Designing a minibinder against a carboxypeptidase regulatory-like domain protein

The target is a carboxypeptidase regulatory-like domain-containing protein from Burkholderiaceae, or possibly one domain of it. Its binding site lies mostly along strands, where positively charged side chains sit among small polar and hydrophobic ones.

Target sequence: MNPSNGTVGGSSTDMSSAGNTNGGGMPQVQQQGGVEFVSGGVGLDESKALQAARSQWPLSLRFTDRNAEFLADVRVQIVDARGASVLNATSRGPYMLVRVRPGRYTVHVSHNGIDKTSAVTVGSNGSARASFVW

Starting minibinder, 88 residues: DDSRAPFDGIIENFDEESETLMAEFRWRGRDIELVVDKSEGRIYLADLTEGKALEEVRASDEHFKRVVRLLKGEPLSLRELIEELRKA

Modelled complex:
């Protein structure tokens, strides 16, 4: 398990930005197999920080229900064009930002037993975005 | 009236191979999101600043194609977009 990039503010039971340390409410950046990612958006400070950061990350995911309420605990699996696993993590809020190299990816997400899949293309510049609604 | 410039600041993901397509734009300082979910046969329009659903419609493949074409074409106001979403 790779909990956080050096700071403890990654507790799953912490519903506030208290204990988050990086730059005005950003959750701790995590790593899995050398892939950096960050997830959160519970609470106003964290949500604003993640919204502002979306354009600086090559891949950005958003999770809401059909009433436009923000969701957490979305299971996320990202595979590359060869089918190799890139990330397998559970979201900690409505946002998940992932630093991946340019390429084509398939994003599999699951919430409350309902699975969704989207292909995304991450370019050499800019930011790819995908949103999922339950 | 900001309603007449719905595409200002739009961010789009219209990858044809995606099961989910999305467009984001600003309206009166609010973040508006349209999500097309082909697997569920639904189109969602939401005000993400307020956390409020604006429209949810069921859609056929033809409806999806029309909505995508409209978003790639001429600018629409938010009112016009809602009217188009409500058509069968």
């Amino acid at each position: 398990m790779n909990p956080s990039n050096g700071t403890v503010g990654g507790s799953s039971t912490d519903m506030s930005s208290a204990g988050n340390t990086n730059g005005g409410g950003m959750p701790q950046v995590q790593q899995q197999g050398g892939v950096e990612f960050v997830s959160g958006g519970v609470g106003l400070d964290e949500s604003k920080a993640l919204q502002a950061a979306r354009s600086q990350w090559p891949l950005s995911l958003r999770f809401t229900d059909r009433n436009a309420e923000f969701l957490a605990d979305v299971r996320v699996q990202i595979v590359d064009a060869r089918g190799a696993s890139v990330l397998n993590a559970t979201s900690r809020g409505p946002y998940m930002l992932v630093r991946v190299r340019p390429g084509r990816y398939t994003v599999h997400v699951s919430h409350n037993g309902i699975d969704k899949t989207s292909a995304v293309t991450v370019g050499s510049n800019g930011s790819a975005r995908a949103s999922f609604v339950w | 009236d900001d309603s007449r410039a719905p595409f200002d600041g739009i961010i789009e993901n219209f990858d044809e191979e995606s099961e989910t397509l999305m467009a984001e734009f600003r309206w009166r300082g609010r973040d508006i999101e349209l999500v097309v979910d082909k697997s569920e046969g639904r189109i969602y329009l939401a005000d993400l600043t307020e956390g409020k659903a604006l429209e949810e419609v069921r859609a056929s493949d033809e409806h999806f194609k029309r909505v995508v074409r409209l978003l790639k074409g001429e600018p629409l106001s938010l009112r016009e977009l809602i009217e188009e979403l409500r058509k069968a």

All structures and binding effects described here are computed predictions, not measurements. Each round mutates the best design so far, the incumbent, and is judged against it.

1. Briefly, how does L76M affect binding? It is predicted to impair it severely. The binder's Leu76 sits in a loop with no steady target contact, yet with methionine there the binder cannot be placed reliably on the target. The contacts do not explain why, and the starting design remains the incumbent.

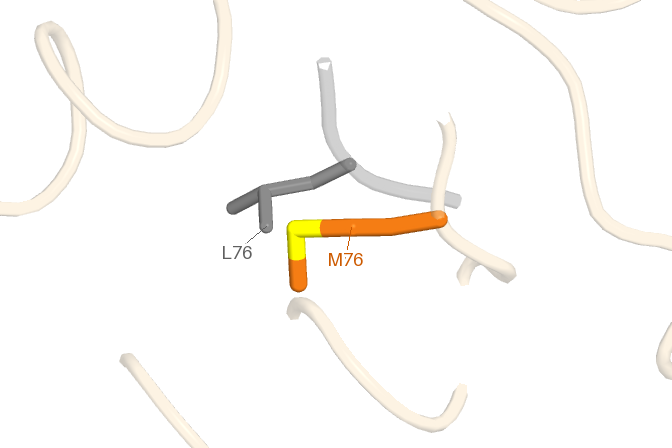
L76M is overlaid on the earlier design's pose, with the old side chain gray and the new one orange; target residues, blue in close-ups, are too distant to appear here. Dashes in these pictures mark polar contacts in a single prediction; the discussion ignores those that don't recur across predictions.

2. Are G73S and L76M together expected to increase affinity for the target? Yes, a large increase is expected. Neither Ser73, in the binder's first helix, nor Met76 steadily touches the target. Elsewhere, the binder's Ser18 now rests against the target's Ser118, and its Thr20 pairs backbone to backbone with the target's Thr117. Since L76M alone fares badly, Ser73 makes the difference, perhaps by restricting a backbone that glycine leaves flexible. Both mutations carry forward.

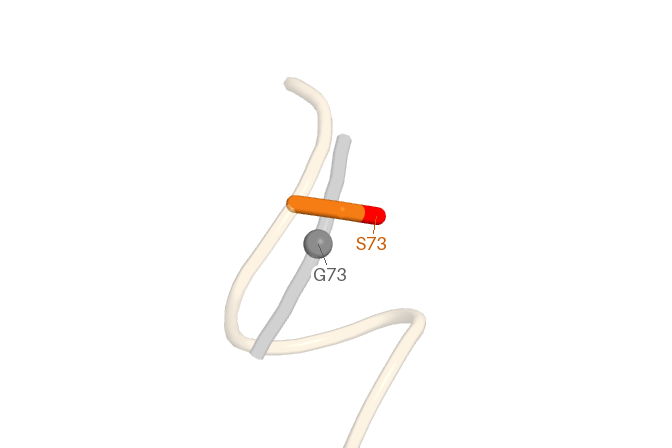
G73S is shown with no target residue near enough to draw.

3. What do E24R and E33Y do to binding? They greatly weaken it in the prediction. Both sit on binder strands: Glu24 forms salt bridges with the target's Arg54, Arg62 and Arg129, while Glu33 pairs with the target's Arg62 and hydrogen-bonds to its Ser131. The variant finds no dependable bound arrangement. Removing two acids and pointing a positive charge into an arginine cluster probably turns attraction into repulsion. The incumbent stays.

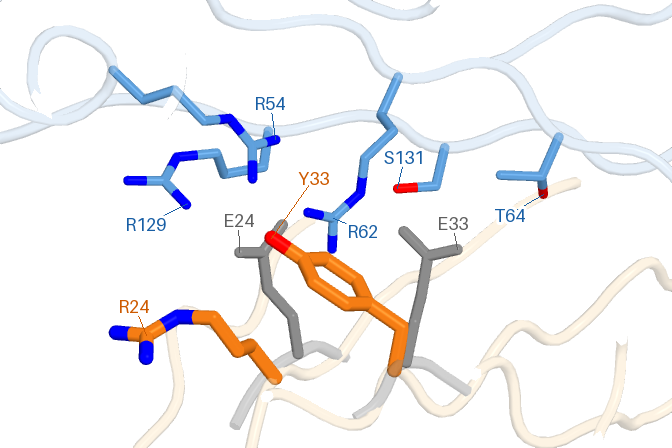
E33Y and E24R are overlaid on the earlier design's pose, beside target residues Arg54, Arg62, Thr64, Arg129 and Ser131.

4. In short, what of N13E with L48A? Predicted binding is badly impaired. Asn13, on the binder's first strand, hydrogen-bonds to the target backbone at Ala119 and Arg129; glutamate, whose side chain lacks a donor, only lies against the target's Ala128 and Arg129. The binder's loop residue Leu48 leans on the target's Arg62 and Ala68, whereas alanine merely grazes the surface. The binder's Thr20 also loses its backbone pairing. Either mutation could be responsible, and neither is kept.

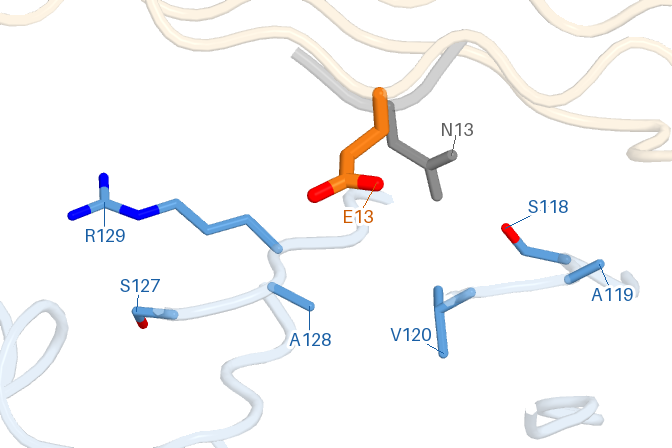
N13E is shown with target residues Ser118, Ala119, Val120, Ser127, Ala128 and Arg129.

5. Is E40K expected to raise the binder's affinity? No; a large decrease is expected. Glu40, in a binder loop, forms a salt bridge with the target's Lys116. With lysine in its place, the binder's position on the target becomes uncertain. The likely cause is that two positive charges would meet where opposite charges had paired. The incumbent keeps Glu40.

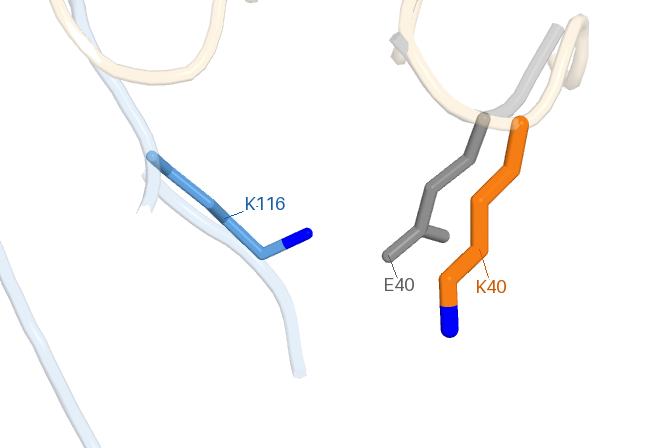
E40K is overlaid on the earlier design's pose, next to the target's Lys116.

6. What happens to binding with T20P and E56S? It is modelled as much weaker. Thr20, on the binder's second strand, hydrogen-bonds through its backbone to the target's Thr117 and Ser118. Pro20 loses those bonds and simply sits against the target's Ser131 and Phe132. On the binder's fifth strand, Ser56 gives up only a glancing contact with the target's Arg66. Proline, which has no backbone NH to donate, is the likelier cause, though it is not tested alone. Both are discarded.

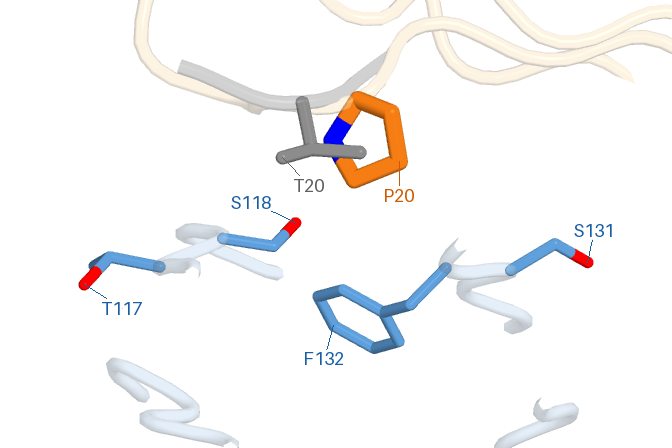
T20P is shown with target residues Thr117, Ser118, Ser131 and Phe132.

7. Briefly, F14I and binding? The mutation is predicted to improve it. This binder loop position makes no lasting target contact as either phenylalanine or isoleucine, and the binder's Thr20 even loses a hydrogen bond to the target's Ser118. The contacts leave the gain unexplained, although a smaller, branched side chain might settle the loop differently. Ile14 joins the incumbent.

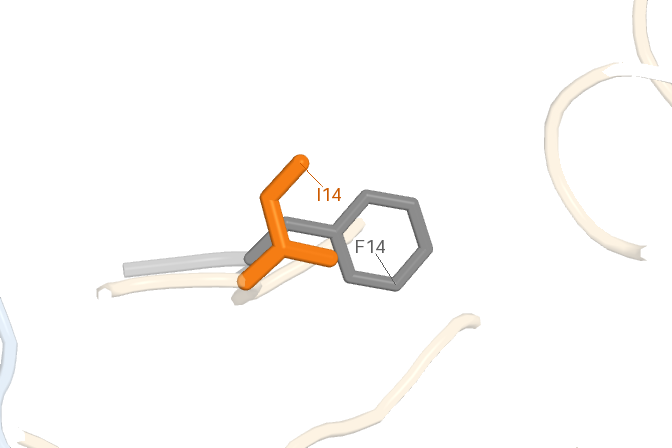
F14I is shown with no target residue in drawing range.

8. Should V35A be expected to increase affinity? No; a steep drop is expected. Val35, on the binder's third strand, presses against the target's Val133, which alanine scarcely reaches. A salt bridge between the binder's Asp31 and the target's Arg62 also disappears. Valine's extra methyl groups probably fill a small hydrophobic patch in this largely polar interface. The incumbent is unchanged.

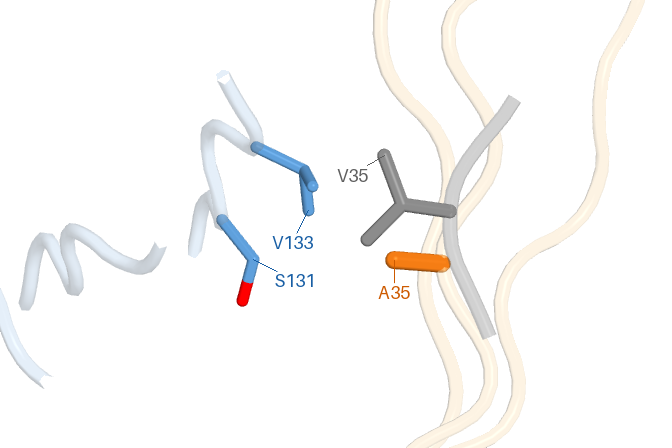
V35A is shown with the target's Ser131 and Val133.

9. What do S18N and M22E do to binding? They sharply weaken it, as computed. In a binder loop, Asn18 keeps serine's hydrogen bond to the target's Ala119 backbone but no longer rests on its Ser118. On the binder's second strand, Met22 lies across the target's Arg129, Ala130 and Ser131, while Glu22 engages only Ser131. The binder's Asn13 and Thr20 lose hydrogen bonds too. This spot may need nonpolar packing more than another acid, but the two effects cannot be separated. Neither mutation is kept.

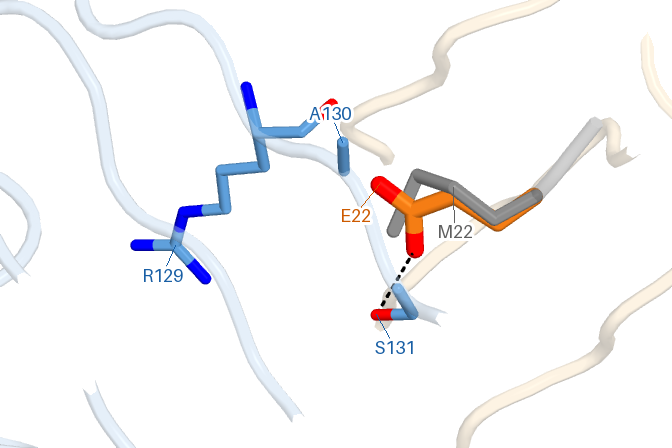
M22E is shown with target residues Arg129, Ala130 and Ser131.

10. In brief, how do V36Y and E74R affect binding? They are predicted to improve it. Neither binder position, 36 on the third strand or 74 in a loop, holds a steady target contact before or after. However, the binder's Leu48 extends its packing to the target's Thr64 and Phe70. That suggests an indirect adjustment of the fit, which cannot be credited to either mutation alone. Both enter the incumbent.

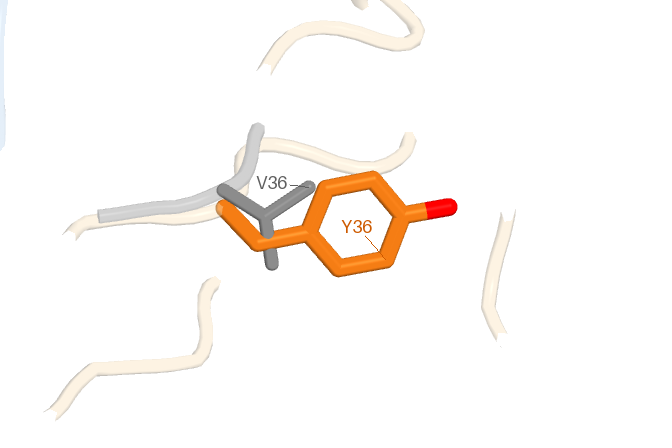
V36Y is shown with no target residue close enough to include.

11. Is L48A on its own expected to increase affinity? No; a decrease is expected. The binder's Leu48 now covers the target's Arg62, Thr64, Ala68 and Phe70, while alanine offers only a backbone hydrogen bond to Arg62. The binder's Glu24 also loses its salt bridge to that arginine, and the binder's Arg42 approaches the like-charged target Arg66. Leucine's bulk appears to help seat the binder, and its loss may have contributed in round 4. Leu48 stays.

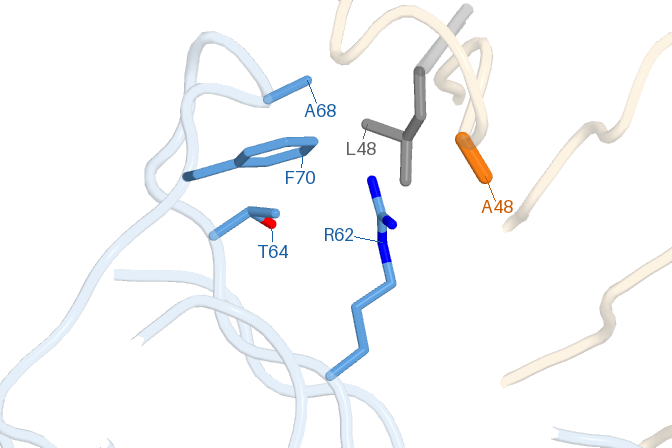
L48A is shown with target residues Arg62, Thr64, Ala68 and Phe70.

12. What effect do E19T and A53T have on binding? They weaken it in the prediction. The binder's loop residue Glu19 only brushes the target's Thr117, whereas Thr19 hydrogen-bonds with it. On the binder's fifth strand, Thr53 keeps alanine's contact with the target's Asn67 and adds bonds to the target backbone at Arg66 and Ala68. But the binder's Thr20 loses a bond to Thr117, and its Ser18 and Leu48 lose some packing. The new bonds may be displacing more useful contacts, and the incumbent stands.

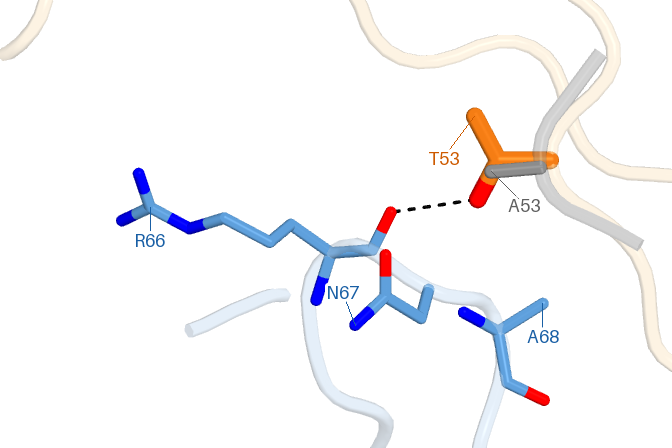
A53T is shown with target residues Arg66, Asn67 and Ala68.

13. Briefly, N13S and binding? The mutation is computed to impair it. The binder's Asn13 hydrogen-bonds to the target's Ser118 and to the backbone of its Ala119 and Arg129. Serine only skims these residues. Although still polar, it seems too short to bridge them as asparagine's amide does. The incumbent retains Asn13.

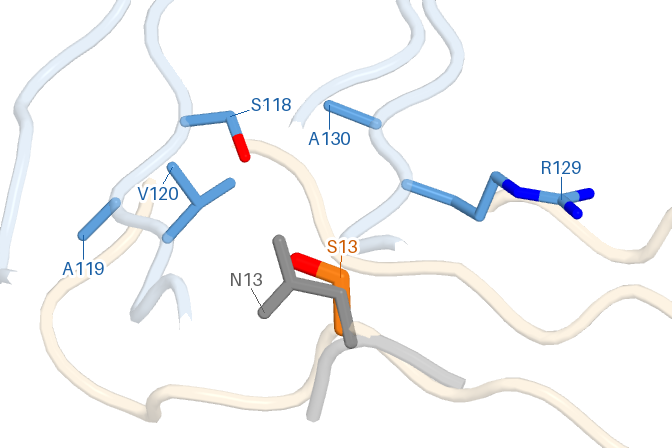
N13S is shown with target residues Ser118, Ala119, Val120, Arg129 and Ala130.

14. Are I11Y and D15P expected to increase affinity? No; little change is expected. On the binder's first strand, Tyr11 keeps isoleucine's packing against the target's Arg129, bonds to its backbone and reaches the neighbouring Ala128. In the binder's loop, Pro15 trades aspartate's salt bridge with the target's Arg104 for contact with its Ala119. The binder's Asn13, Ser18 and Leu48 give up some contact as well. Gains and losses may cancel, and neither mutation carries forward.

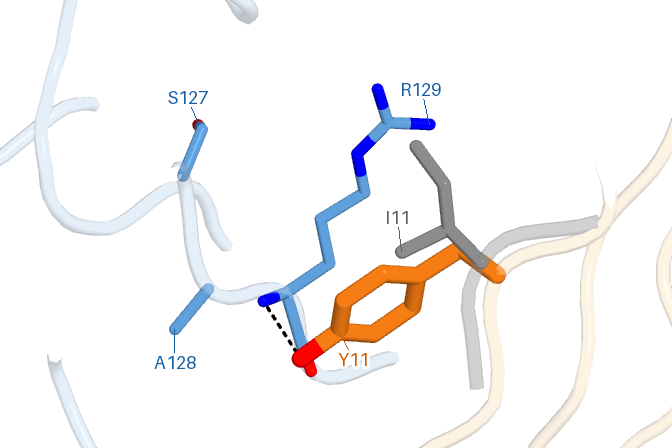
I11Y is shown with target residues Ser127, Ala128 and Arg129.

15. What do D37P and E40R do to binding? They are predicted to weaken it greatly. The binder's Asp37, on the third strand, and Glu40 both form salt bridges with the target's Lys116. Pro37 has no stable target contact, and Arg40 ends up near the target's positively charged Arg66. The binder's Thr20 loses its backbone pairing too. Together with round 5, this suggests a need for negative charge here, though proline may also distort the strand. The incumbent holds.

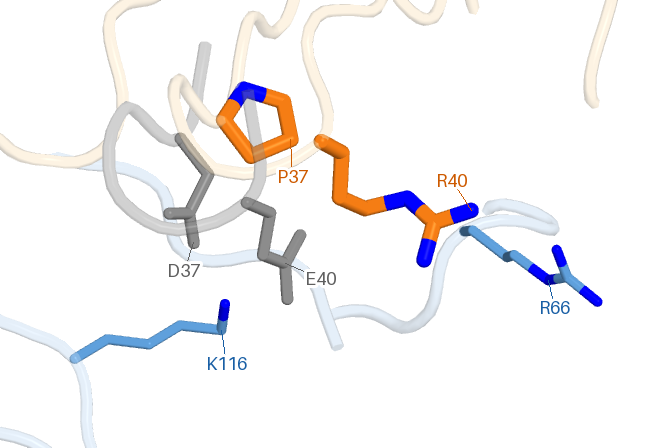
E40R and D37P are shown with the target's Arg66 and Lys116.

16. In short, what of I11V with E24D? There is no notable effect on predicted binding. The binder's Val11 rests on the target's Arg129 as isoleucine does. The binder's Asp24 loses glutamate's packing against that residue but keeps the salt bridges to the target's Arg54, Arg62 and Arg129. Both side chains shrink while keeping their chemistry, which probably explains the tolerance. The incumbent is retained.

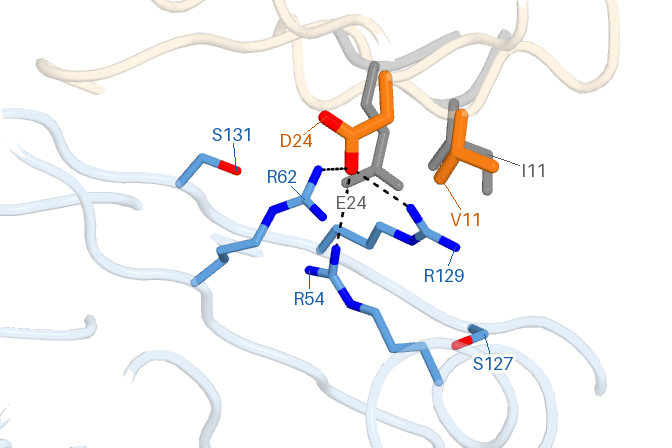
E24D and I11V are shown with target residues Arg54, Arg62, Ser127, Arg129 and Ser131.

The best design overall is the incumbent from round 10, which carries F14I, V36Y, G73S, E74R and L76M and is predicted to bind far better than the start.

Final sequence: DDSRAPFDGIIENIDEESETLMAEFRWRGRDIELVYDKSEGRIYLADLTEGKALEEVRASDEHFKRVVRLLKSRPMSLRELIEELRKA

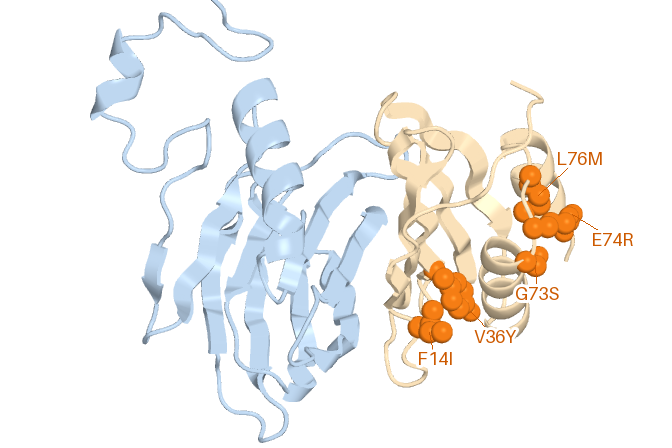
The final complex shows the target in pale blue and the binder in pale orange, with side chains that differ from the start as orange spheres.

What, then, does this target want? The predictions favor acids facing its positive charges. The binder's Glu24, Asp31 and Glu33 meet the target's arginine cluster around Arg62, its Asp37 and Glu40 meet the target's Lys116, and its Asp15, which seems more dispensable, meets the target's Arg104. They also favor hydrogen bonds to the target's backbone, from an amide at binder position 13 and a strand-paired threonine at 20. Nonpolar bulk completes the fit: the binder's Met22 lies over the target's Ala130, Val35 against the target's Val133, and Leu48 beside the target's Phe70. Binder position 11 appears to accept several side chains that can pack against the target's Arg129.

The predictions disfavor reversing the interface acids or shrinking binder residues 13, 35 and 48. Proline at 20 or 37 and glutamate at 22 are suspect too, though each is tried only alongside another mutation. Every retained mutation lacks steady target contact, so the predictions favor preserving the chemistry of the binding face while varying the residues that support it.